Mutating a helical minibinder against a Streptomyces CdiI immunity protein

The starting design is a 64-residue minibinder that rests all three of its helices against its target, a CdiI immunity protein domain-containing protein from Streptomyces. The structures and outcomes described here are all computed predictions, and none comes from an assay.

Target sequence, possibly one domain of the full protein: MLPKTLKNLAGAYFHQDYDLEYETPIEAVNDYKEVNPPDSVNALREAIRSLLDTSTSEQKLAELWLDDGNAYYDPRDDGITMTDWFRTMLNALNH

Starting binder: SREERAEEYARNKEAAYPELYEVFEATKGKSVDERIDALLELAPKLPGGYGVMPAFVRAINEEQ

Here is the predicted structure of the unmutated complex.
């Protein structure tokens, strides 16, 4: 099951017109961090860490982000892996 | 065109705002998580609904 905070990020911050609100994908993650309650940001951080720590496959990360989360940003179009994208999000959320 | 997308997006957000506002009002007094969940249930059903979600989440935080 997709964690609620990850569903919120993927859906509400990477919706079909997200590129009209944000110049880069990481700006959307930073806006999530600024807008959402600290407990939600902490929950998102831990959900991402757990997925990375359990060595979740590239295919499963793509399913969680694109299919379950309905994100309109596919990191692989930028030439990065789903694992690298999740690491990038985690790094942004830690700062 | 990007301008046509931006105009449609603005119209969609304008149309979605009152629908999400009703949920925001109806969930007053519930926990932050419950209110966000209710908004997340409706937002994907409305063109532009996700686009107005951050404003409502910010408003929830300001009330709490």
């Amino acid at each position: 099951m997709l964690p609620k905070t990850l569903k919120n990020l993927a859906g509400a911050y990477f919706h079909q017109d997200y590129d009209l609100e944000y110049e880069t994908p990481i700006e959307a993650v930073n806006d999530y961090k600024e807008v959402n309650p600290p407990d939600s940001v902490n929950a998102l951080r831990e959900a991402i860490r757990s997925l990375l720590d359990t060595s979740t496959s590239e295919q499963k990360l793509a399913e969680l982000w694109l299919d379950d989360g309905n994100a309109y940003y596919d990191p692989r179009d930028d030439g990065i892996t789903m694992t690298d994208w999740f690491r990038t999000m985690l790094n942004a959320l830690n700062h | 065109s990007r301008e046509e997308r931006a105009e449609e997006y603005a119209r969609n957000k304008e149309a979605a705002y009152p629908e999400l506002y009703e949920v925001f009002e109806a969930t007053k007094g519930k926990s932050v998580d419950e209110r966000i969940d209710a908004l997340l249930e409706l937002a994907p059903k409305l063109p532009g609904g996700y686009g107005v979600m951050p404003a409502f989440v910010r408003a929830i935080n300001e009330e709490q």

On binder helix 1, Arg2, Arg5, Tyr9 and Lys13 face the target's acidic stretch from His15 to Glu21. On helix 2, Asp37 forms a salt bridge with target Lys4, and Leu40 lies against target Asn8. Helix 3 sets Tyr50, Met53 and Pro54 over target Gly11, Ala12, Tyr13 and His15, while its Val57, Arg58 and Asn61 meet the target between Val35 and Pro37. Each variant mutates the current lead, the best binder so far, beginning with this design.

1. The variant carrying A6T, M53A and P54F underperforms the starting design in silico by a wide margin. It cannot be placed reliably on the target, so there are no new contacts to read. In the lead, Ala6 only grazes target Leu20, whereas Met53 covers target Ala12 and Pro54 meets target Tyr13. Trimming one side chain while enlarging its neighbour may spoil the fit of helix 3.

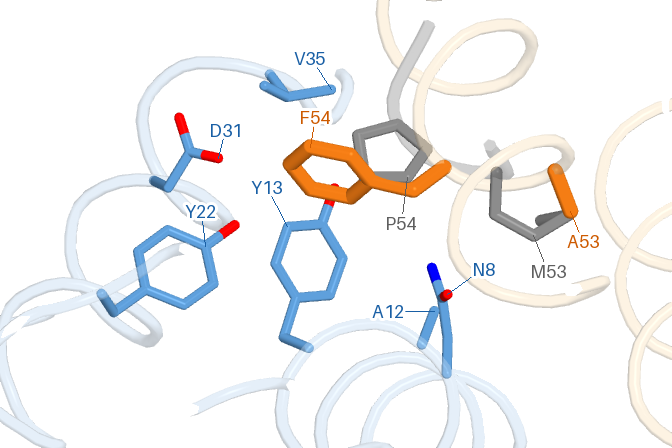
P54F and M53A are overlaid on the earlier design's pose near target Ala12 and Tyr13, with old side chains gray, new ones orange and target residues blue. Each close-up shows one of several predicted models, with close polar atoms joined by dashes; the description keeps to bonds found in a majority of the models.

2. With Y9F, E34D and Y50R, the variant outperforms the starting design in silico and becomes the current lead. Binder Tyr50 simply lay against target Gly11, Ala12 and His15. Arg50 hydrogen-bonds to the backbone of target Ala10, Gly11 and Asn70 and lies along His15 and Tyr72, a plausible use of arginine's long reach and its fan of donors for backbone carbonyls. Binder Asp34 gains a salt bridge to target Lys4, where Glu34 had no lasting contact. Binder Phe9 loses the tyrosine's hydrogen bonds to target His15 and Glu21 and makes no consistent contact in this model.

The pose also shifts. Binder Val32 reaches target Pro37 and binder Asp33 bonds to target Asn8 and Ser40, while binder Arg2 lets go and Arg5 loses its bridge to target Asp17. Arg50 looks like the main gain, but the three mutations arrive together and their effects cannot be separated.

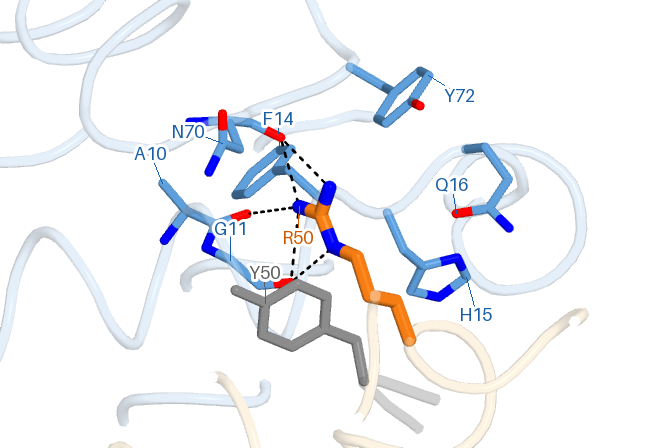
Y50R is shown with target Ala10, Gly11, His15, Asn70 and Tyr72.

3. Combining D34R, D37S and R50G gives a variant that heavily underperforms the current lead. Binder Gly50 has no side chain to reach the target backbone and only skims the surface. Arg34 gives up the bridge to target Lys4, and Ser37 loses the one that Asp37 makes to target Lys7 in the lead. The pose moves, restoring the earlier contacts of binder Arg2 and Arg5 and dropping those of Val32 and Asp33, which suggests that the replaced residues help seat helix 2.

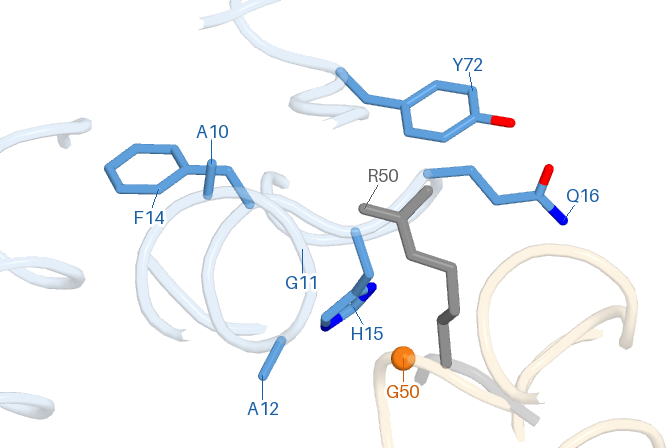
R50G is shown beside target Gly11, Ala12 and His15.

4. I36V, D37F and P54N together underperform by a large margin. Binder Val36 keeps the contact with target Asn8, while Phe37 lies against target Lys4 and Lys7 but cannot form a salt bridge. Asn54 stays on target Tyr13, leaves Ala12 and adds hydrogen bonds to target Glu21 and Tyr22. Nearby, binder Val57 loses target Tyr13 and binder Arg58 gains target Val35. The new hydrogen bonds may not repay the cost of taking a polar amide out of water.

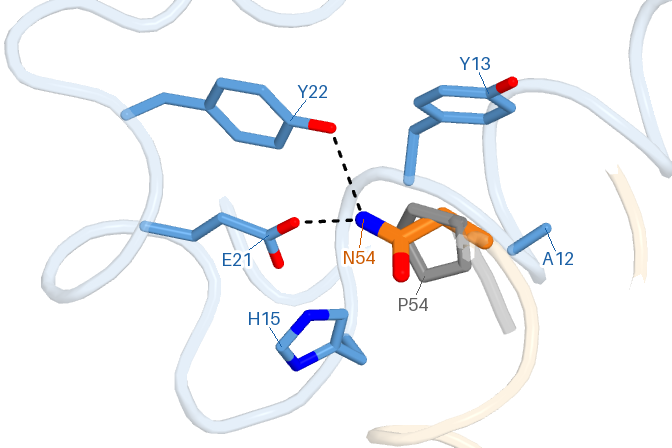
P54N is shown among target Ala12, Tyr13, Glu21 and Tyr22.

5. The pair D37S and R50K falls far short of the current lead in silico. Binder Lys50 still lies along target Gly11 and His15 and bonds to the Asn70 backbone, but the bonds to target Ala10 and Gly11 are gone. Ser37 touches target Lys4 without bridging to Lys7, and binder Pro54 slips off target Ala12. Positive charge alone seems insufficient at position 50, although the serine may share responsibility.

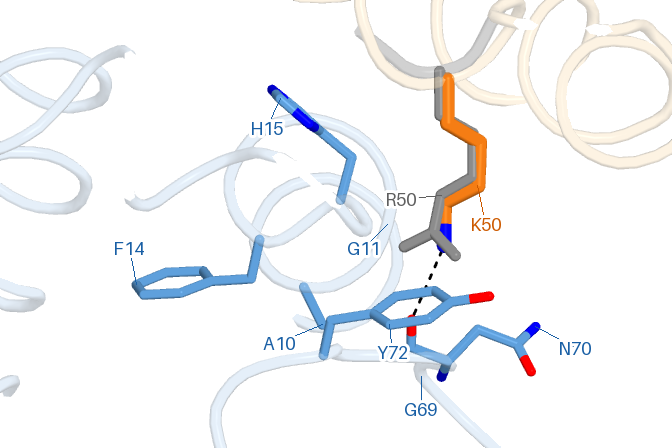
R50K is shown with target Ala10, Gly11, His15 and Asn70.

6. A variant with R50M and R58L underperforms severely, and its position on the target is uncertain. Methionine is long but cannot donate the hydrogen bonds that binder Arg50 gives the target backbone. Leucine cannot reproduce the salt bridge from binder Arg58 to target Asp31. Both mutations remove polar anchors, a likely reason for the drop.

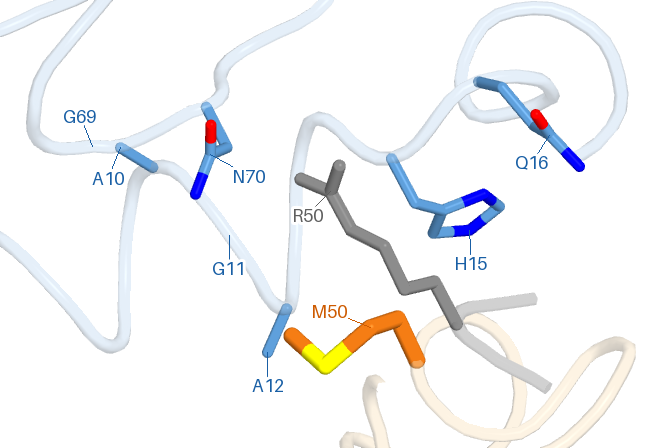
R50M is shown near target Ala10, Gly11, His15 and Asn70.

7. Pairing D37S with G51T outperforms the current lead in silico, and both mutations are carried forward. Binder Ser37 trades the aspartate's contacts with target Lys4 and Lys7 for a hydrogen bond to target Asn8. Thr51 rests against target His15 and Asp17, where glycine made only glancing contact, and binder Arg58 picks up target Val35. Either mutation could supply the gain. The bridge to target Lys7 is evidently dispensable here, which points toward R50K as the trouble in variant 5.

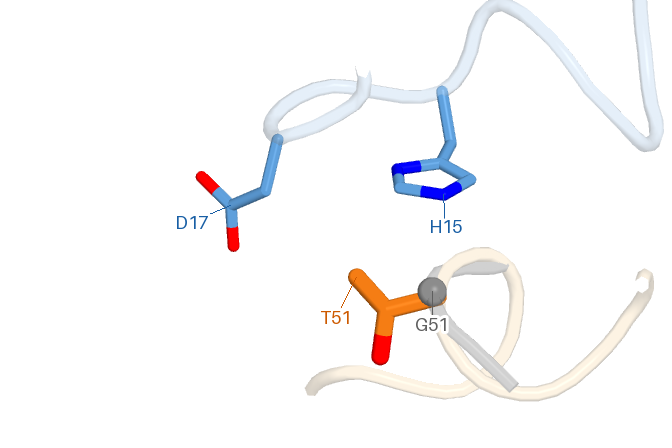
G51T is shown beside target His15 and Asp17.

8. With V32A, D33E and R50F, the design greatly underperforms the new lead, and no dependable binding mode emerges. In the lead, binder Val32 covers target Pro37, while binder Asp33 touches target Lys4, bonds to target Ser40 and uses its own backbone to bond to target Asn8. Shortening one and lengthening the other could disturb that corner. Phenylalanine also cannot supply binder Arg50's bonds to the target backbone, which in this lead include Phe14.

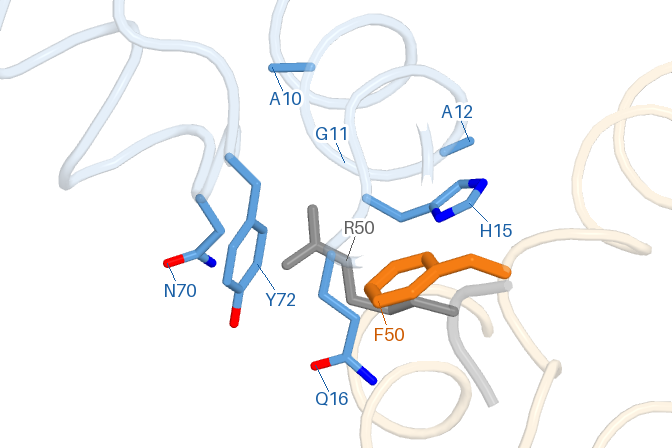
R50F is shown with target Gly11, His15, Asn70 and Tyr72.

9. R50H and N61D leave the variant far behind the current lead, with no trustworthy placement. Histidine is probably too short to span the backbone groups that binder Arg50 reaches. Binder Asn61 lies against target Val35 and bonds to target Asn36, and aspartate there removes a donor while adding a charge.

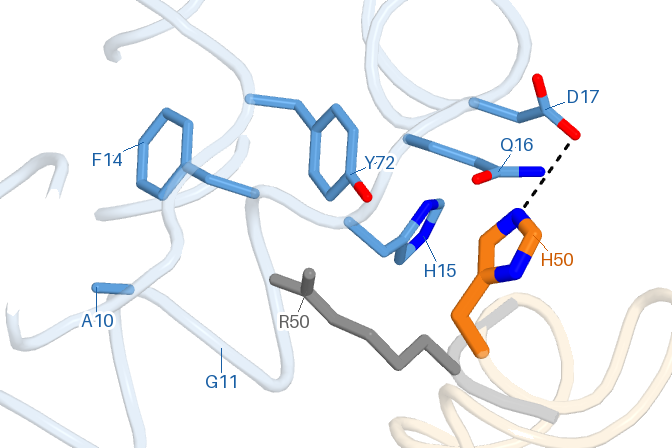
R50H is shown near target Ala10, Gly11, Phe14 and His15.

10. The double mutation I36F and L40F underperforms markedly, and the model cannot settle on a complex. In the lead, binder Ile36 and Leu40 both meet target Asn8, and Leu40 also covers target Gly11 and Ala12. Such small target residues let the helices approach closely, so two aromatic rings may wedge them apart, even with binder Arg50 retained.

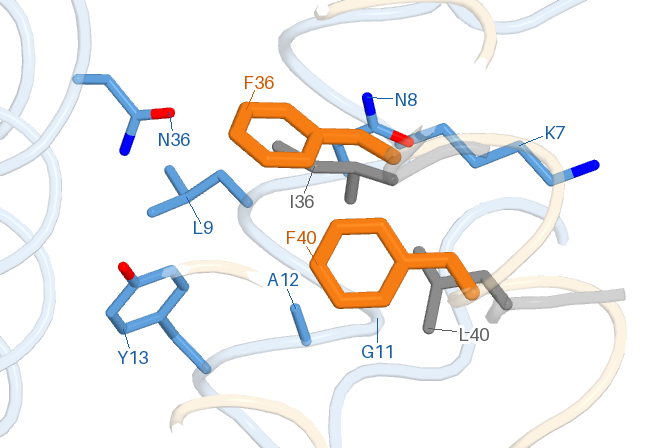
L40F and I36F are overlaid on the earlier design's pose near target Asn8, Gly11 and Ala12.

11. Introducing V32I, R50K and T51G produces a large drop relative to the current lead. Binder Ile32 touches target Pro37 as valine did, and Ser37 gains contact with target Lys4. Lys50, however, keeps only its contact with target His15 and loses the backbone bonds, while Gly51 leaves target Asp17 and scarcely reaches His15. As in variant 5, lysine appears a poor substitute for arginine.

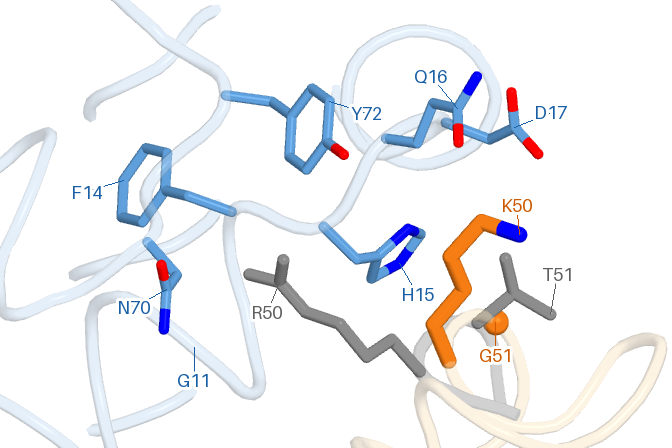
R50K and T51G are shown with target Gly11, His15, Asp17 and Asn70.

12. The variant bearing D34E, R50Y and T51G strongly underperforms and has no well-defined pose. Glutamate could in principle preserve binder Asp34's bridge to target Lys4. Tyrosine, though, lacks arginine's array of donors, and glycine removes the side chain lying on target His15 and Asp17. The lost arginine is a reasonable suspect, without being isolated.

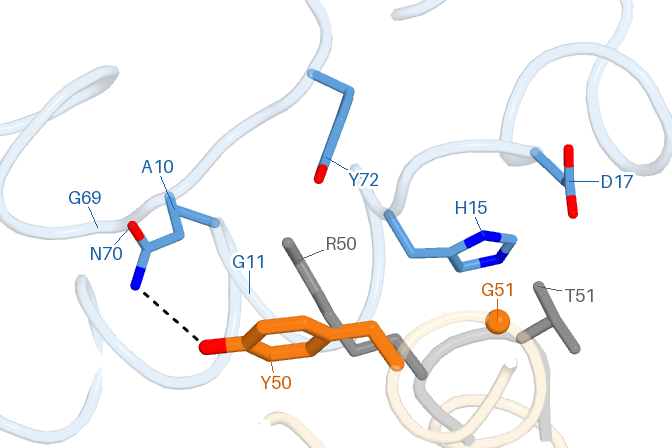
R50Y and T51G are shown near target Gly11, His15, Asp17 and Tyr72.

13. D33E, T51G and P54K also underperform by a wide margin, leaving the binding geometry unresolved although binder Arg50 is kept. In the lead, Pro54 nestles among target Ala12, Tyr13, His15 and Glu21, where a long, charged lysine may fit badly despite the nearby acid. Glu33 might also overshoot target Ser40, and Gly51 forgoes the threonine's packing.

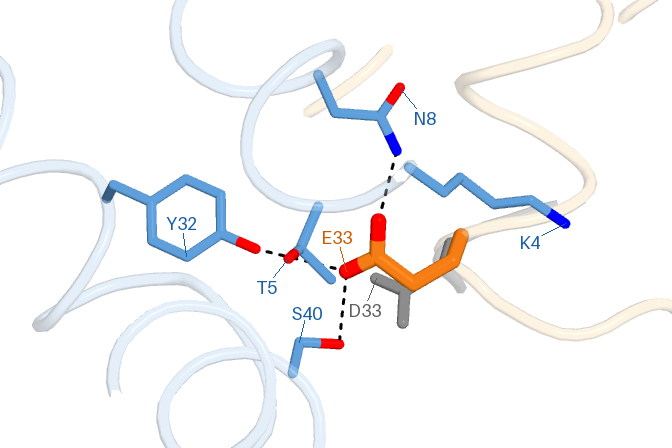
D33E is shown with target Lys4, Asn8 and Ser40.

14. With I36L, T51N and R58F, the variant ends up far below the current lead in silico. Some contacts are gained: binder Leu36 adds target Ala12 to Asn8, and Asn51 hydrogen-bonds to target His15 and Asp17. But Phe58 loses the salt bridge to target Asp31 and hardly meets Val35, and binder Pro54, Val57 and Asn61 lose interactions with target His15, Tyr13 and Asn36, respectively. Loosening along helix 3 plausibly outweighs the local gains.

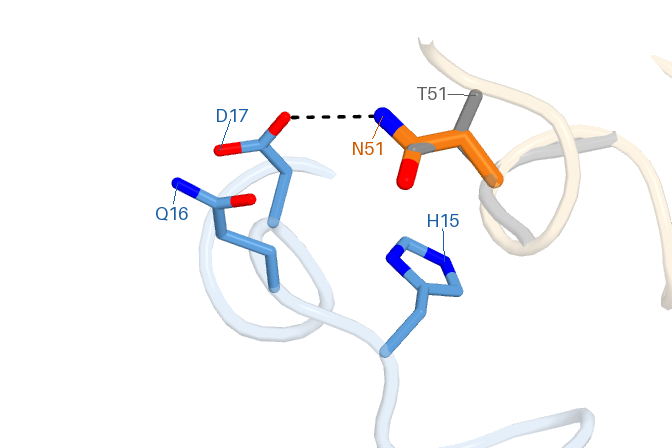
T51N is shown beside target His15, Gln16 and Asp17.

15. The combination of D33E, R50Y and T51G underperforms badly and yields no credible arrangement on the target. Like variant 12, it removes binder Arg50's donors and Thr51's packing, this time while lengthening the aspartate that bonds to target Ser40. Every variant with D33E fares poorly, but always alongside other suspect mutations.

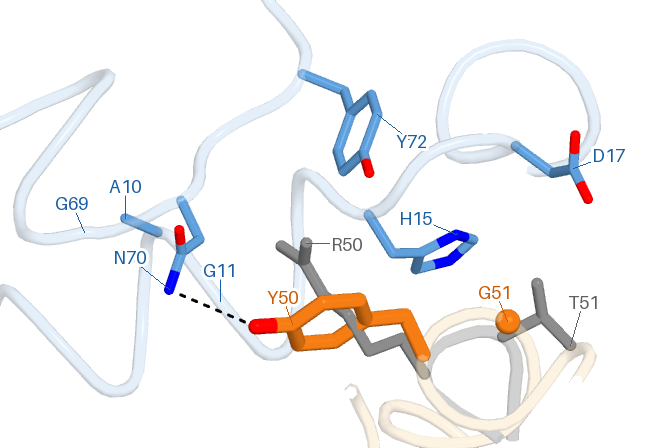
R50Y and T51G are shown with target Ala10, His15, Asp17 and Asn70.

16. A variant with N12A, E19A and T51G outperforms the current lead in silico and replaces it. Binder positions 12 and 19 have no persistent target contact before or after mutation. Gly51 gives up the threonine's packing and only brushes target His15 and Glu21, and binder Pro54 loses target Ala12 and His15. Meanwhile, binder Phe9 gains target His15 and binder Lys13 forms a salt bridge with target Glu21. The contacts do not clearly explain the gain, though alanine favors helices and may steady helix 1. The result also suggests that T51G is not the main fault in the earlier variants that carry it.

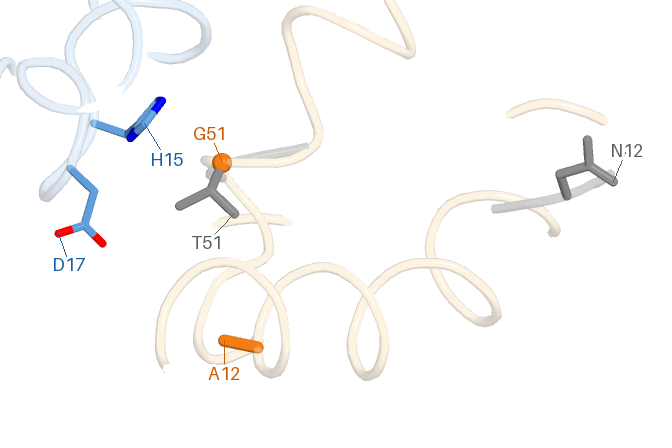
T51G and N12A are shown with target His15 and Asp17.

17. L40I, R50Y and R58I together underperform the current lead by a large margin, with no reliable placement. Branching close to the backbone may upset the fit that binder Leu40 has over target Asn8, Gly11 and Ala12. The other mutations remove the binder's Arg50, which bonds to the target backbone, and Arg58, which pairs with target Asp31.

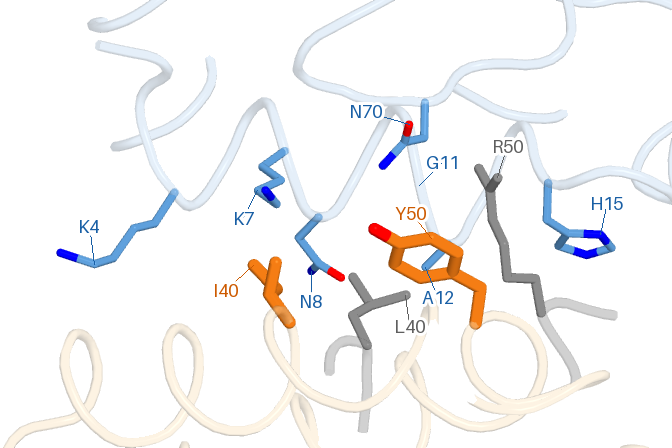
R50Y and L40I are shown near target Asn8, Gly11, Ala12, His15 and Asn70.

The best design overall is variant 16, which far outperforms the start in silico and has a confidently predicted interface. It carries Y9F, N12A, E19A, E34D, D37S and Y50R, with position 51 back at glycine.

Final binder: SREERAEEFARAKEAAYPALYEVFEATKGKSVDDRISALLELAPKLPGGRGVMPAFVRAINEEQ

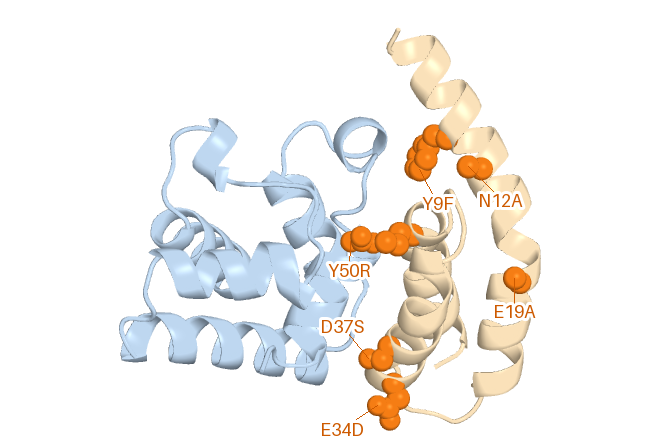
The final complex is shown with the target pale blue, the binder pale orange and the side chains that differ from the start as orange spheres.

Against this target, the predictions most consistently favor arginine at binder position 50, bonding to the backbone of target Ala10, Gly11 and Asn70. Every variant that replaces it, even with lysine, does far worse, though each also carries other mutations. Along the rest of helix 3, the favored design has Met53 on target Ala12, compact Pro54 and Val57 on target Tyr13, Arg58 paired with target Asp31, and Asn61 bonded to target Asn36.

On helix 2, the predictions favor aliphatic side chains of moderate size, with Val32 at target Pro37 and Ile36 and Leu40 around target Asn8. Short polar residues complete that face: Asp33, Asp34 and Ser37 engage target Ser40, Lys4 and Asn8, respectively. On helix 1, basic Arg2, Arg5 and Lys13 flank Phe9 against the target's acidic stretch, and alanine suits positions 12 and 19, off the interface. Binder position 51 accepts glycine or threonine.

With the caveat that no mutation is tested alone, the predictions argue against aromatic bulk at binder positions 36, 37 and 40, larger or polar replacements for Pro54, and hydrophobic replacements for Arg58. Above all, they disfavor giving up Arg50's hydrogen bonds to the target backbone.